Side-chain replacements in a minibinder for a Bacteroidota cupin

The starting design was a 75-residue minibinder made of two strands and two helices, set against a cupin domain-containing protein from Bacteroidota. Every structure and binding outcome here was predicted from modeled complexes, and none was measured.

The target sequence was: MYESSRVKEGGPALHTHFDQDEMWYVLEGEFLIKVGDVIHQAKAGDTVFGPRNVPHCFAKIGKGDGRLLMTFQPAGKMEAFFQKVSEGALKTMSEAEQDKFREEHGFKRVGPPINQLKK

The starting binder was: RLPIPPGFKIVVVLLDPDGRLHIFLLPGNSPKRRRLIRVYLRIRRVYEETGEASVEDMKRHFRIAIELVERILRQ

Here is the predicted structure of the unmutated complex.
């Protein structure tokens, strides 16, 4: 899952949702979006599907601005998670506290961000 | 056509260029929710039938959600 500062640092760590599917729609720019073992290069107008229980993450690539629409179906606790993140909740948490916080909201970190994955 | 389960909700999150998150919870009876659910079901079916997670040229399918987001961001 994702905190706002991580877009500029190469995107969120690899994670999996227990009870929601996710879709990404690229509004502007280009993104790498990893779903399972496949890394998709998505540009404006593209959609990528991230099924539950499949690890995923993403990163902005290229020059210029990026805009990404993320949808979660069903919502579950994702509204609460993102609201708390937007208010700075992660900034006061240790790594272990962040892991617990994610799991309380229905997902877990399972690996590093895209820019740290070995090929 | 699958019925929508009671209490089914979709969260839409916009990540803007500055890294800010804008969170929208779509109400159950909103026309925008219904359209986005149909997009979700179509993309899920493509994935289930073909293994393809990526779909190009989806702007027209997301138009209403895009317009909502753009209107709110102009405020």
């Amino acid at each position: 899952m994702y905190e706002s500062s991580r877009v500029k640092e190469g995107g969120p760590a690899l994670h999996t949702h227990f009870d929601q599917d996710e879709m990404w729609y690229v509004l502007e720019g280009e993104f790498l979006i990893k779903v399972g073992d496949v890394i998709h290069q998505a540009k404006a107008g593209d959609t990528v599907f991230g099924p539950r229980n499949v690890p995923h993450c993403f990163a902005k690539i290229g020059k210029g601005d990026g805009r990404l629409l993320m949808t979660f179906q069903p919502a579950g606790k994702m509204e609460a998670f993102f609201q708390k993140v937007s208010e700075g909740a992660l900034k006061t948490m240790s790594e272990a506290e962040q892991d617990k916080f994610r799991e309380e909201h229905g997902f877990k970190r399972v690996g590093p961000p895209i820019n740290q994955l070995k090929k | 056509r699958l019925p929508i389960p009671p209490g089914f909700k979709i969260v839409v999150v916009l990540l803007d260029p500055d890294g800010r998150l804008h969170i929208f919870l779509l109400p159950g009876n909103s026309p925008k929710r219904r359209r986005l659910i149909r997009v979700y079901l179509r993309i899920r079916r493509v994935y289930e039938e073909t293994g393809e997670a990526s779909v190009e040229d989806m702007k027209r399918h997301f138009r209403i959600a895009i317009e909502l987001v753009e209107r709110i961001l102009r405020q």

The binder's first strand ran alongside the target's L68 to F72, joined to it by backbone hydrogen bonds. Its first helix laid Y40, I43 and Y47 across a largely nonpolar target surface formed by M23, F49 and P51. The following loop and the start of the second helix bonded to the target backbone between G45 and F49, while the binder's F62 and I66 rested near the target's Y25. Each variant was compared with the parent sequence, meaning the best design up to that point.

The binder with F8Y+V12S+Y47R was predicted to bind far less avidly than the parent sequence. No reliable pose emerged. In the parent, F8 had touched the target's Q73 and P74, V12 its L69 and T71, and Y47 its F49 and P51. All three replacements added polarity at packing sites, a plausible cost that could not be assigned to any one of them.

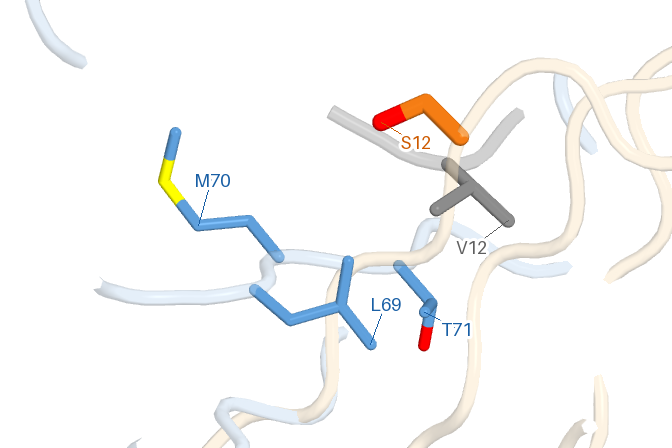
V12S is overlaid on the parent pose near target L69, M70 and T71, with the old side chain gray, the new one orange and target residues blue. Here and below, any dashes link polar atoms that lie close in one sampled model; some don't hold up in repeat predictions, and the text doesn't count them.

When L15I+L36Y+F62M went into the binder, predicted affinity fell sharply. The binder docked differently. L15 had nestled against the target's Y2, V7, F58 and L68, whereas I15 bonded to the backbone at F72 and A75. Y36 reached target S86, and M62 stayed near M23 and Y25. The original strand pairing had evidently been lost, perhaps because branched isoleucine fitted the leucine's site poorly, though the other replacements could have been responsible.

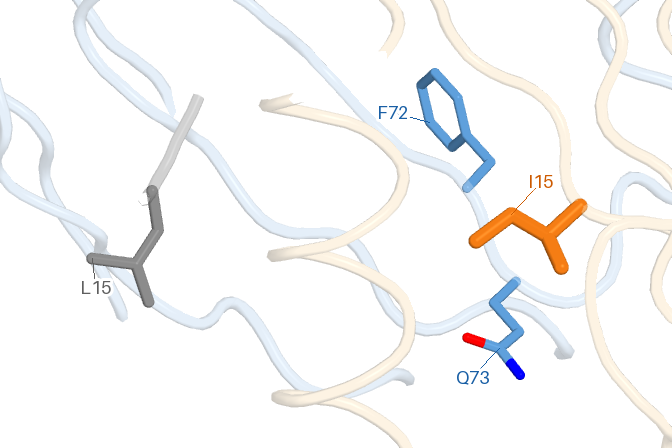
L15I is shown with the old binder laid onto the new pose, beside target F72 and Q73.

The model suggested that L36K+A53I+K59Y left affinity far lower than before. The complex had no trustworthy arrangement. Binder residues L36 and K59 had only grazed the target, but A53 had made a backbone hydrogen bond to its F49. A bulkier side chain might have disturbed that loop, although it was not tested alone.

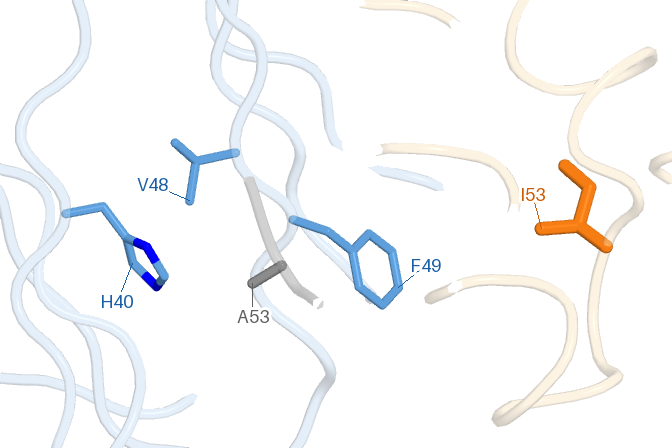
A53I is overlaid on the parent pose near target H40, V48 and F49.

With V13M+R20H+Y47L in place, predicted binding dropped steeply. The model could not place the binder with confidence. V13 had paired with the backbone of target M70 and touched F72 and F82, while R20 had no lasting contact. Methionine may have been too long for the site, or leucine a poor substitute for the ring of Y47.

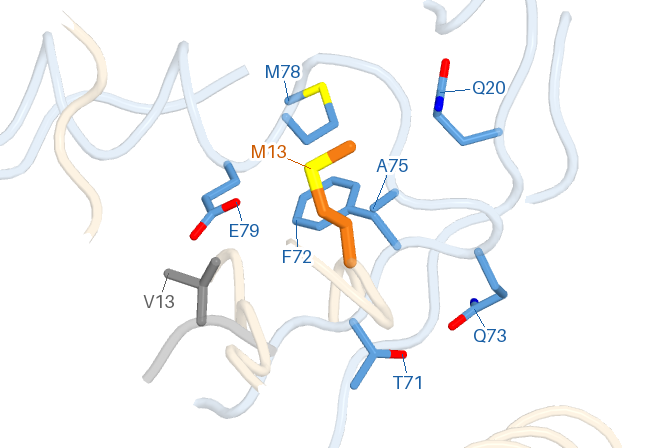
V13M is overlaid on the parent pose near target T71, F72, M78 and E79.

Per the model, V11T+V55I+M58Q probably boosted affinity. T11 kept the backbone bond to target F72 and the contacts with A75 and E79, and also reached M78. Threonine preserves valine's strand-friendly branching while adding a hydroxyl, which may suit a site bordered by glutamate. I55 and Q58 retained their backbone bonds to target T47 and G45, Q58 lost touch with Y25, and the binder's D57 gained a bond to target D46. The credit could not be divided, and all three were carried forward in the new parent sequence.

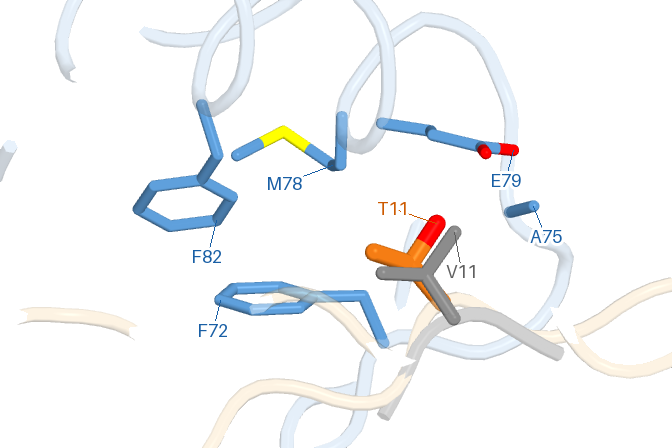
V11T is shown among target F72, A75, M78, E79 and F82.

The V12H+S54H+I55T variant's predicted affinity sank far below that of the parent sequence. No convincing pose was found. Histidines took the place of small residues that had lain against the target's L69 and T71 on one side and its H40 on the other, so crowding was possible. Position 55 had also been bonding to the backbone of target T47.

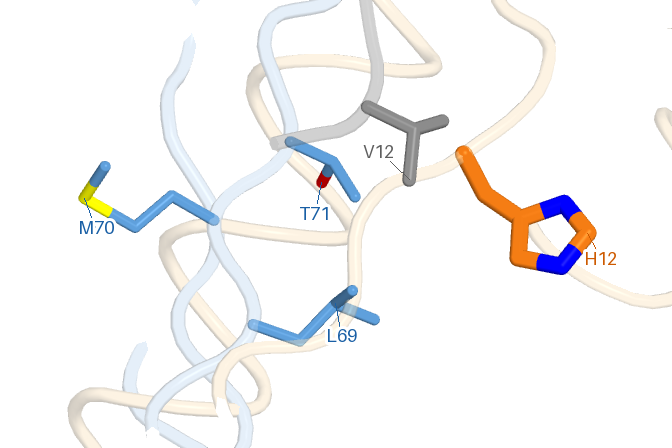
V12H is overlaid on the parent pose near target L69, M70 and T71.

The binder with R20G alone was expected to bind far less avidly than the parent sequence. It had no dependable pose, yet R20 had made no steady contact with the target, so the contacts did not explain the result. Glycine's flexibility may have loosened the binder's second strand.

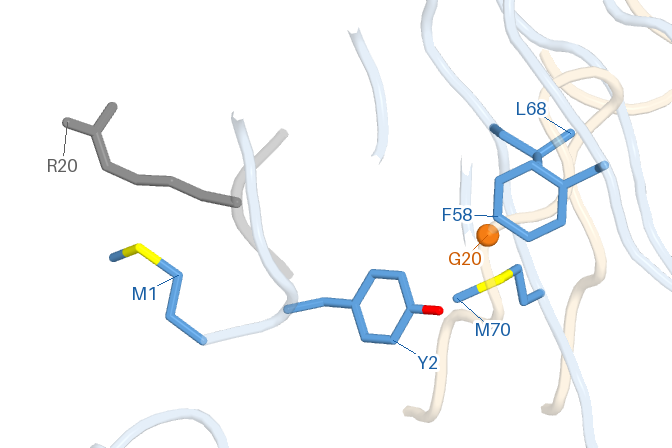
R20G is overlaid on the parent pose with target M1, Y2, F58, L68 and M70.

When Y47G was introduced, computed affinity fell heavily. The docking became uncertain. Tyrosine had covered the target's F49 and P51, and glycine both removed that ring and tends to destabilize helices. The earlier arginine and leucine had also lacked the ring, consistent with a need for it, although those came with other replacements.

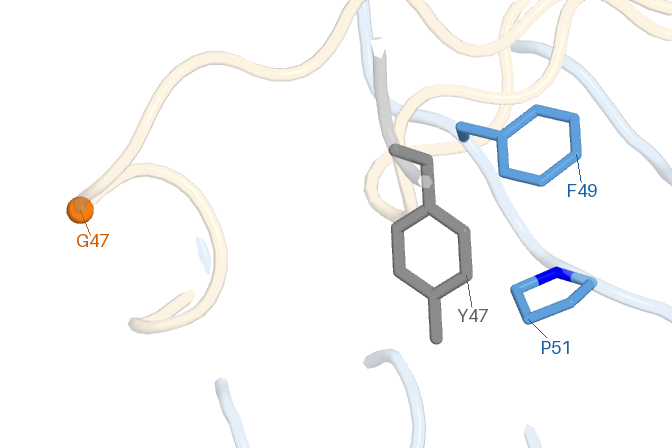
Y47G is overlaid on the parent pose beside target F49 and P51.

The model suggested that S54D left affinity much lower than before. No pose was well supported. S54 had sat against the target's H40, within the stretch of binder that followed the target's strand edge. Aspartate brought extra bulk and a negative charge near target D46, either of which might have upset that fit.

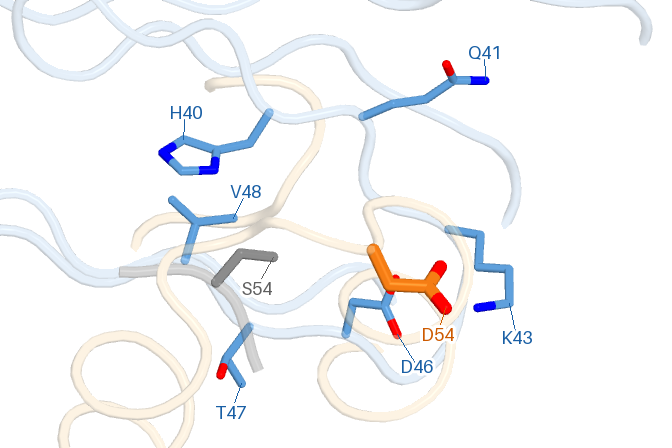
S54D is overlaid on the parent pose near target H40, K43, D46 and T47.

With I43W+I55N+V69Y in place, predicted binding declined severely. The binder found no reliable position. I43 had fitted among the target's M23, T47 and F49, where tryptophan may have been too large. The variant also altered I55 beside target T47 and enlarged V69 beside target R67, leaving the cause open.

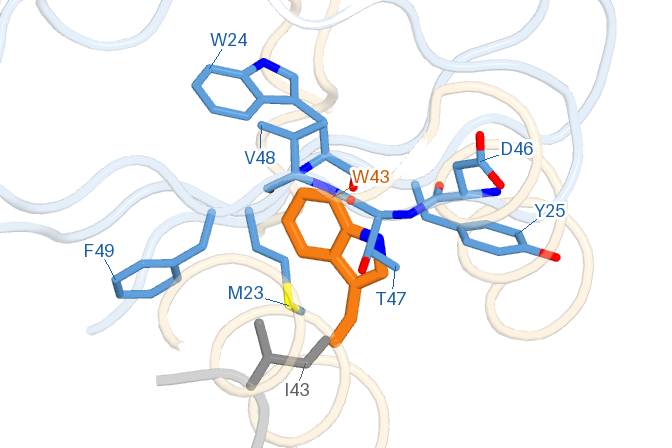
I43W is overlaid on the parent pose near target M23, Y25, T47 and F49.

Per the model, P17N probably did little to alter affinity. Proline had rested on the target's D65 and R67. Asparagine gave up R67 but hydrogen-bonded to D65 and the backbone of G66. Such bonds must compete with water and may only have offset the loss of proline's packing and rigidity. The parent sequence kept P17.

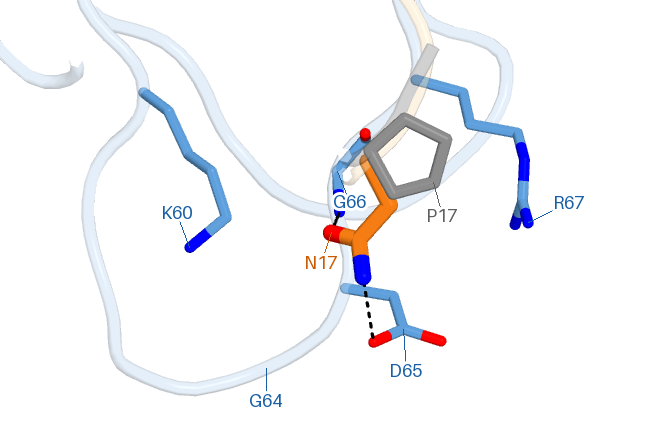
P17N is shown beside target D65, G66 and R67.

The S54M variant's predicted affinity fell far below that of the parent sequence. Its placement was unresolved. Histidine, aspartate and now methionine differed widely in chemistry, but all were larger than serine. Limited room beside target H40, or a role for serine in shaping the binder's loop, would fit all three better than charge would.

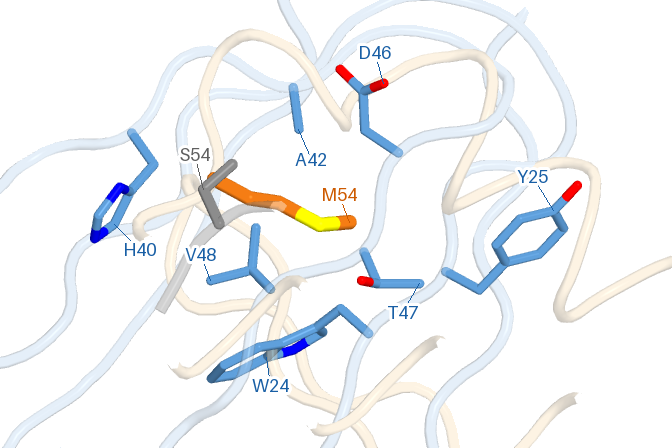
S54M is overlaid on the parent pose near target H40, D46, T47 and V48.

The binder with V12L+I43E+E56K was predicted to bind much less avidly than the parent sequence. No credible pose remained. The replacements reshaped the contact with target L69 and T71, put a charge into the site by M23 and F49, and reversed the charge beside D46. Burying glutamate seemed a likely penalty, but it was not isolated.

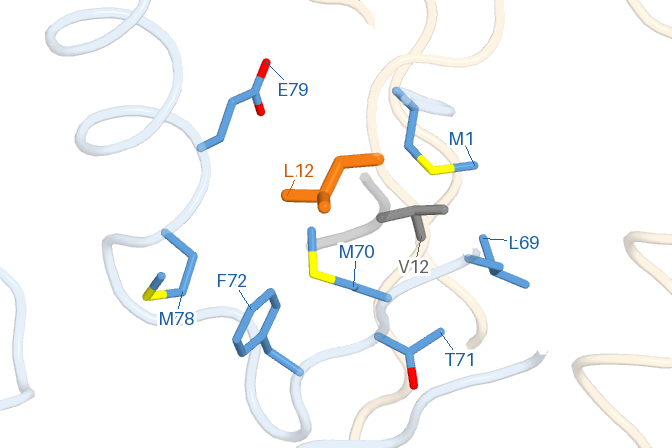
V12L is shown with target L69, M70, T71 and F72.

When Q58L went into the binder, predicted affinity rose greatly. Glutamine had touched target T47 and bonded through its backbone to G45. Leucine gave up that bond and settled against M23, T47 and F49, probably burying this greasy patch better than either polar glutamine or the flexible methionine before it. Elsewhere, the binder's L14 gained target L69 and its Y40 hydrogen-bonded to target R52, while L15, L21 and Y40 lost contact with target F58, F82 and F49, respectively. This variant became the parent sequence.

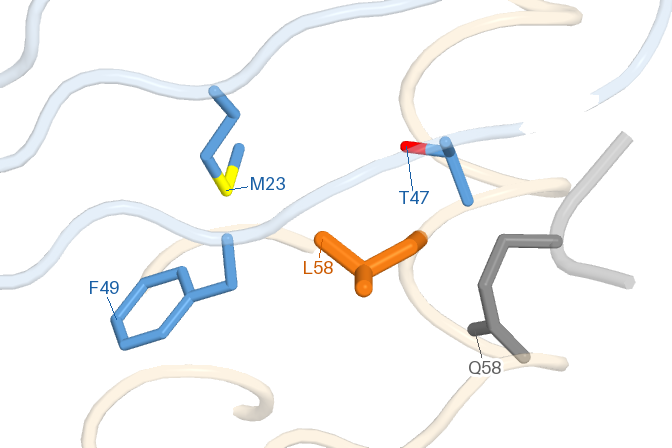
Q58L is shown with the old binder laid onto the new pose, against target M23, T47 and F49.

The model suggested that T11V, restoring the original residue, left affinity far lower than before. Valine still touched target F72 and F82, but the backbone bond to F72 and the contact with E79 disappeared. The pose shifted, separating the binder's L14 and L15 from target L69 and L68. Since the two side chains are similar in size, threonine's hydroxyl probably helped seat the strand in this background.

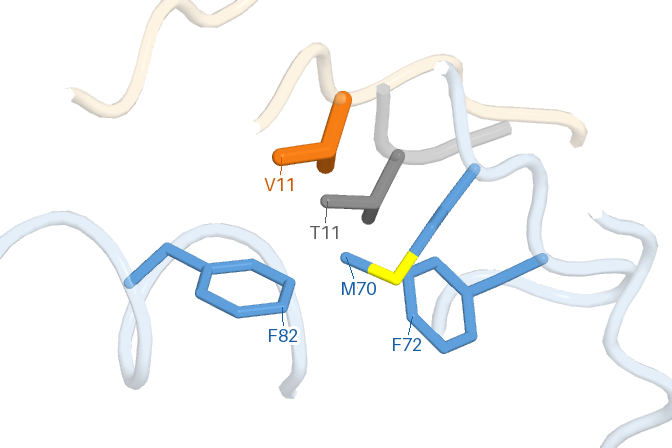
T11V is shown with the old binder laid onto the new pose, near target M70, F72 and F82.

With L15I+R44K+A53L in place, predicted binding fell drastically. The pose was again indeterminate. L15 had filled a site lined by target V7, F31 and L68, R44 had formed a salt bridge with target D21, and A53 had touched target F49. These conservative-looking replacements may have spoiled a close fit of shapes, but their effects could not be separated.

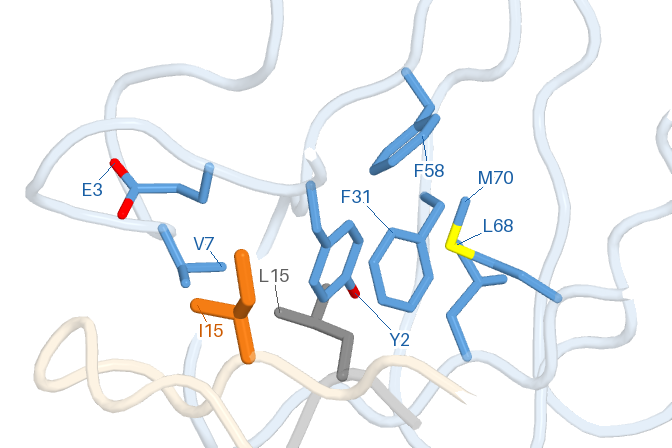
L15I is shown among target V7, F31, F58 and L68.

Per the model, F8E probably lowered affinity. The phenylalanine ring had lain over the target's Q73 and P74. Glutamate hydrogen-bonded to Q73, which apparently did not repay the loss of that nonpolar cover. The parent sequence kept F8.

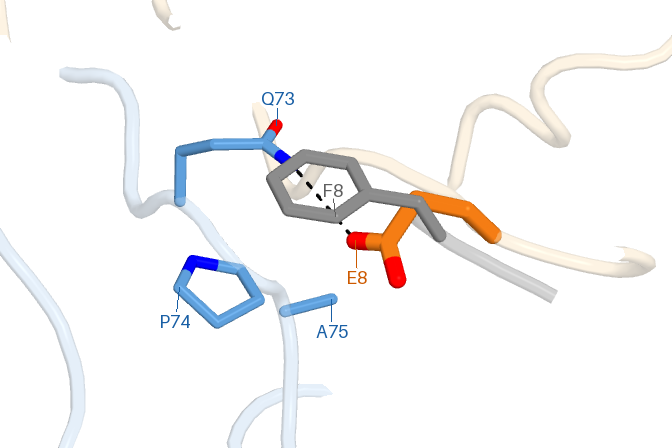
F8E is shown beside target Q73, P74 and A75.

The best design overall carried V11T+V55I+M58L and was predicted to bind far better than the start, with a confidently modeled interface. Its sequence was: RLPIPPGFKITVVLLDPDGRLHIFLLPGNSPKRRRLIRVYLRIRRVYEETGEASIEDLKRHFRIAIELVERILRQ

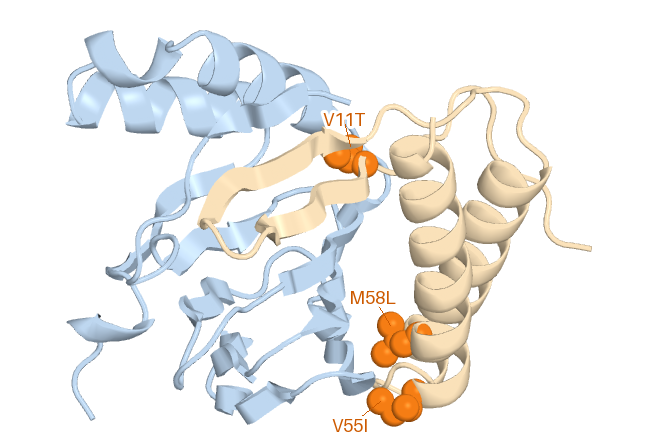
The whole final complex is shown with the target pale blue, the binder pale orange and side chains differing from the start as orange spheres.

Taken together, the predictions favored a binder strand paired with the target's L68 to F72, with threonine at position 11 and nonpolar V12, V13 and L15 alongside. In the final pose, the binder's second strand also paired with the target's N-terminal strand, where binder R20 formed a salt bridge with target E3. The target's M23, T47 and F49 patch was best served by leucine at binder position 58, supported by I43 and F62. Rings at binder positions 8 and 47 covered target P74 and P51, and the binder's Y40 and R44 supplied polar partners for target D21.

The predictions argued against glycine at 20 or 47, glutamate at 8, valine at 11 and, at least in the earlier pose, larger residues at 54. Changes at 12, 13, 15, 43 and 53 appeared only in unfavorable combinations, so the case against them was weaker. Added hydrogen bonds at 8 and 17 brought no predicted gain, and what the models favored most was well-fitted nonpolar packing beside intact strand pairing.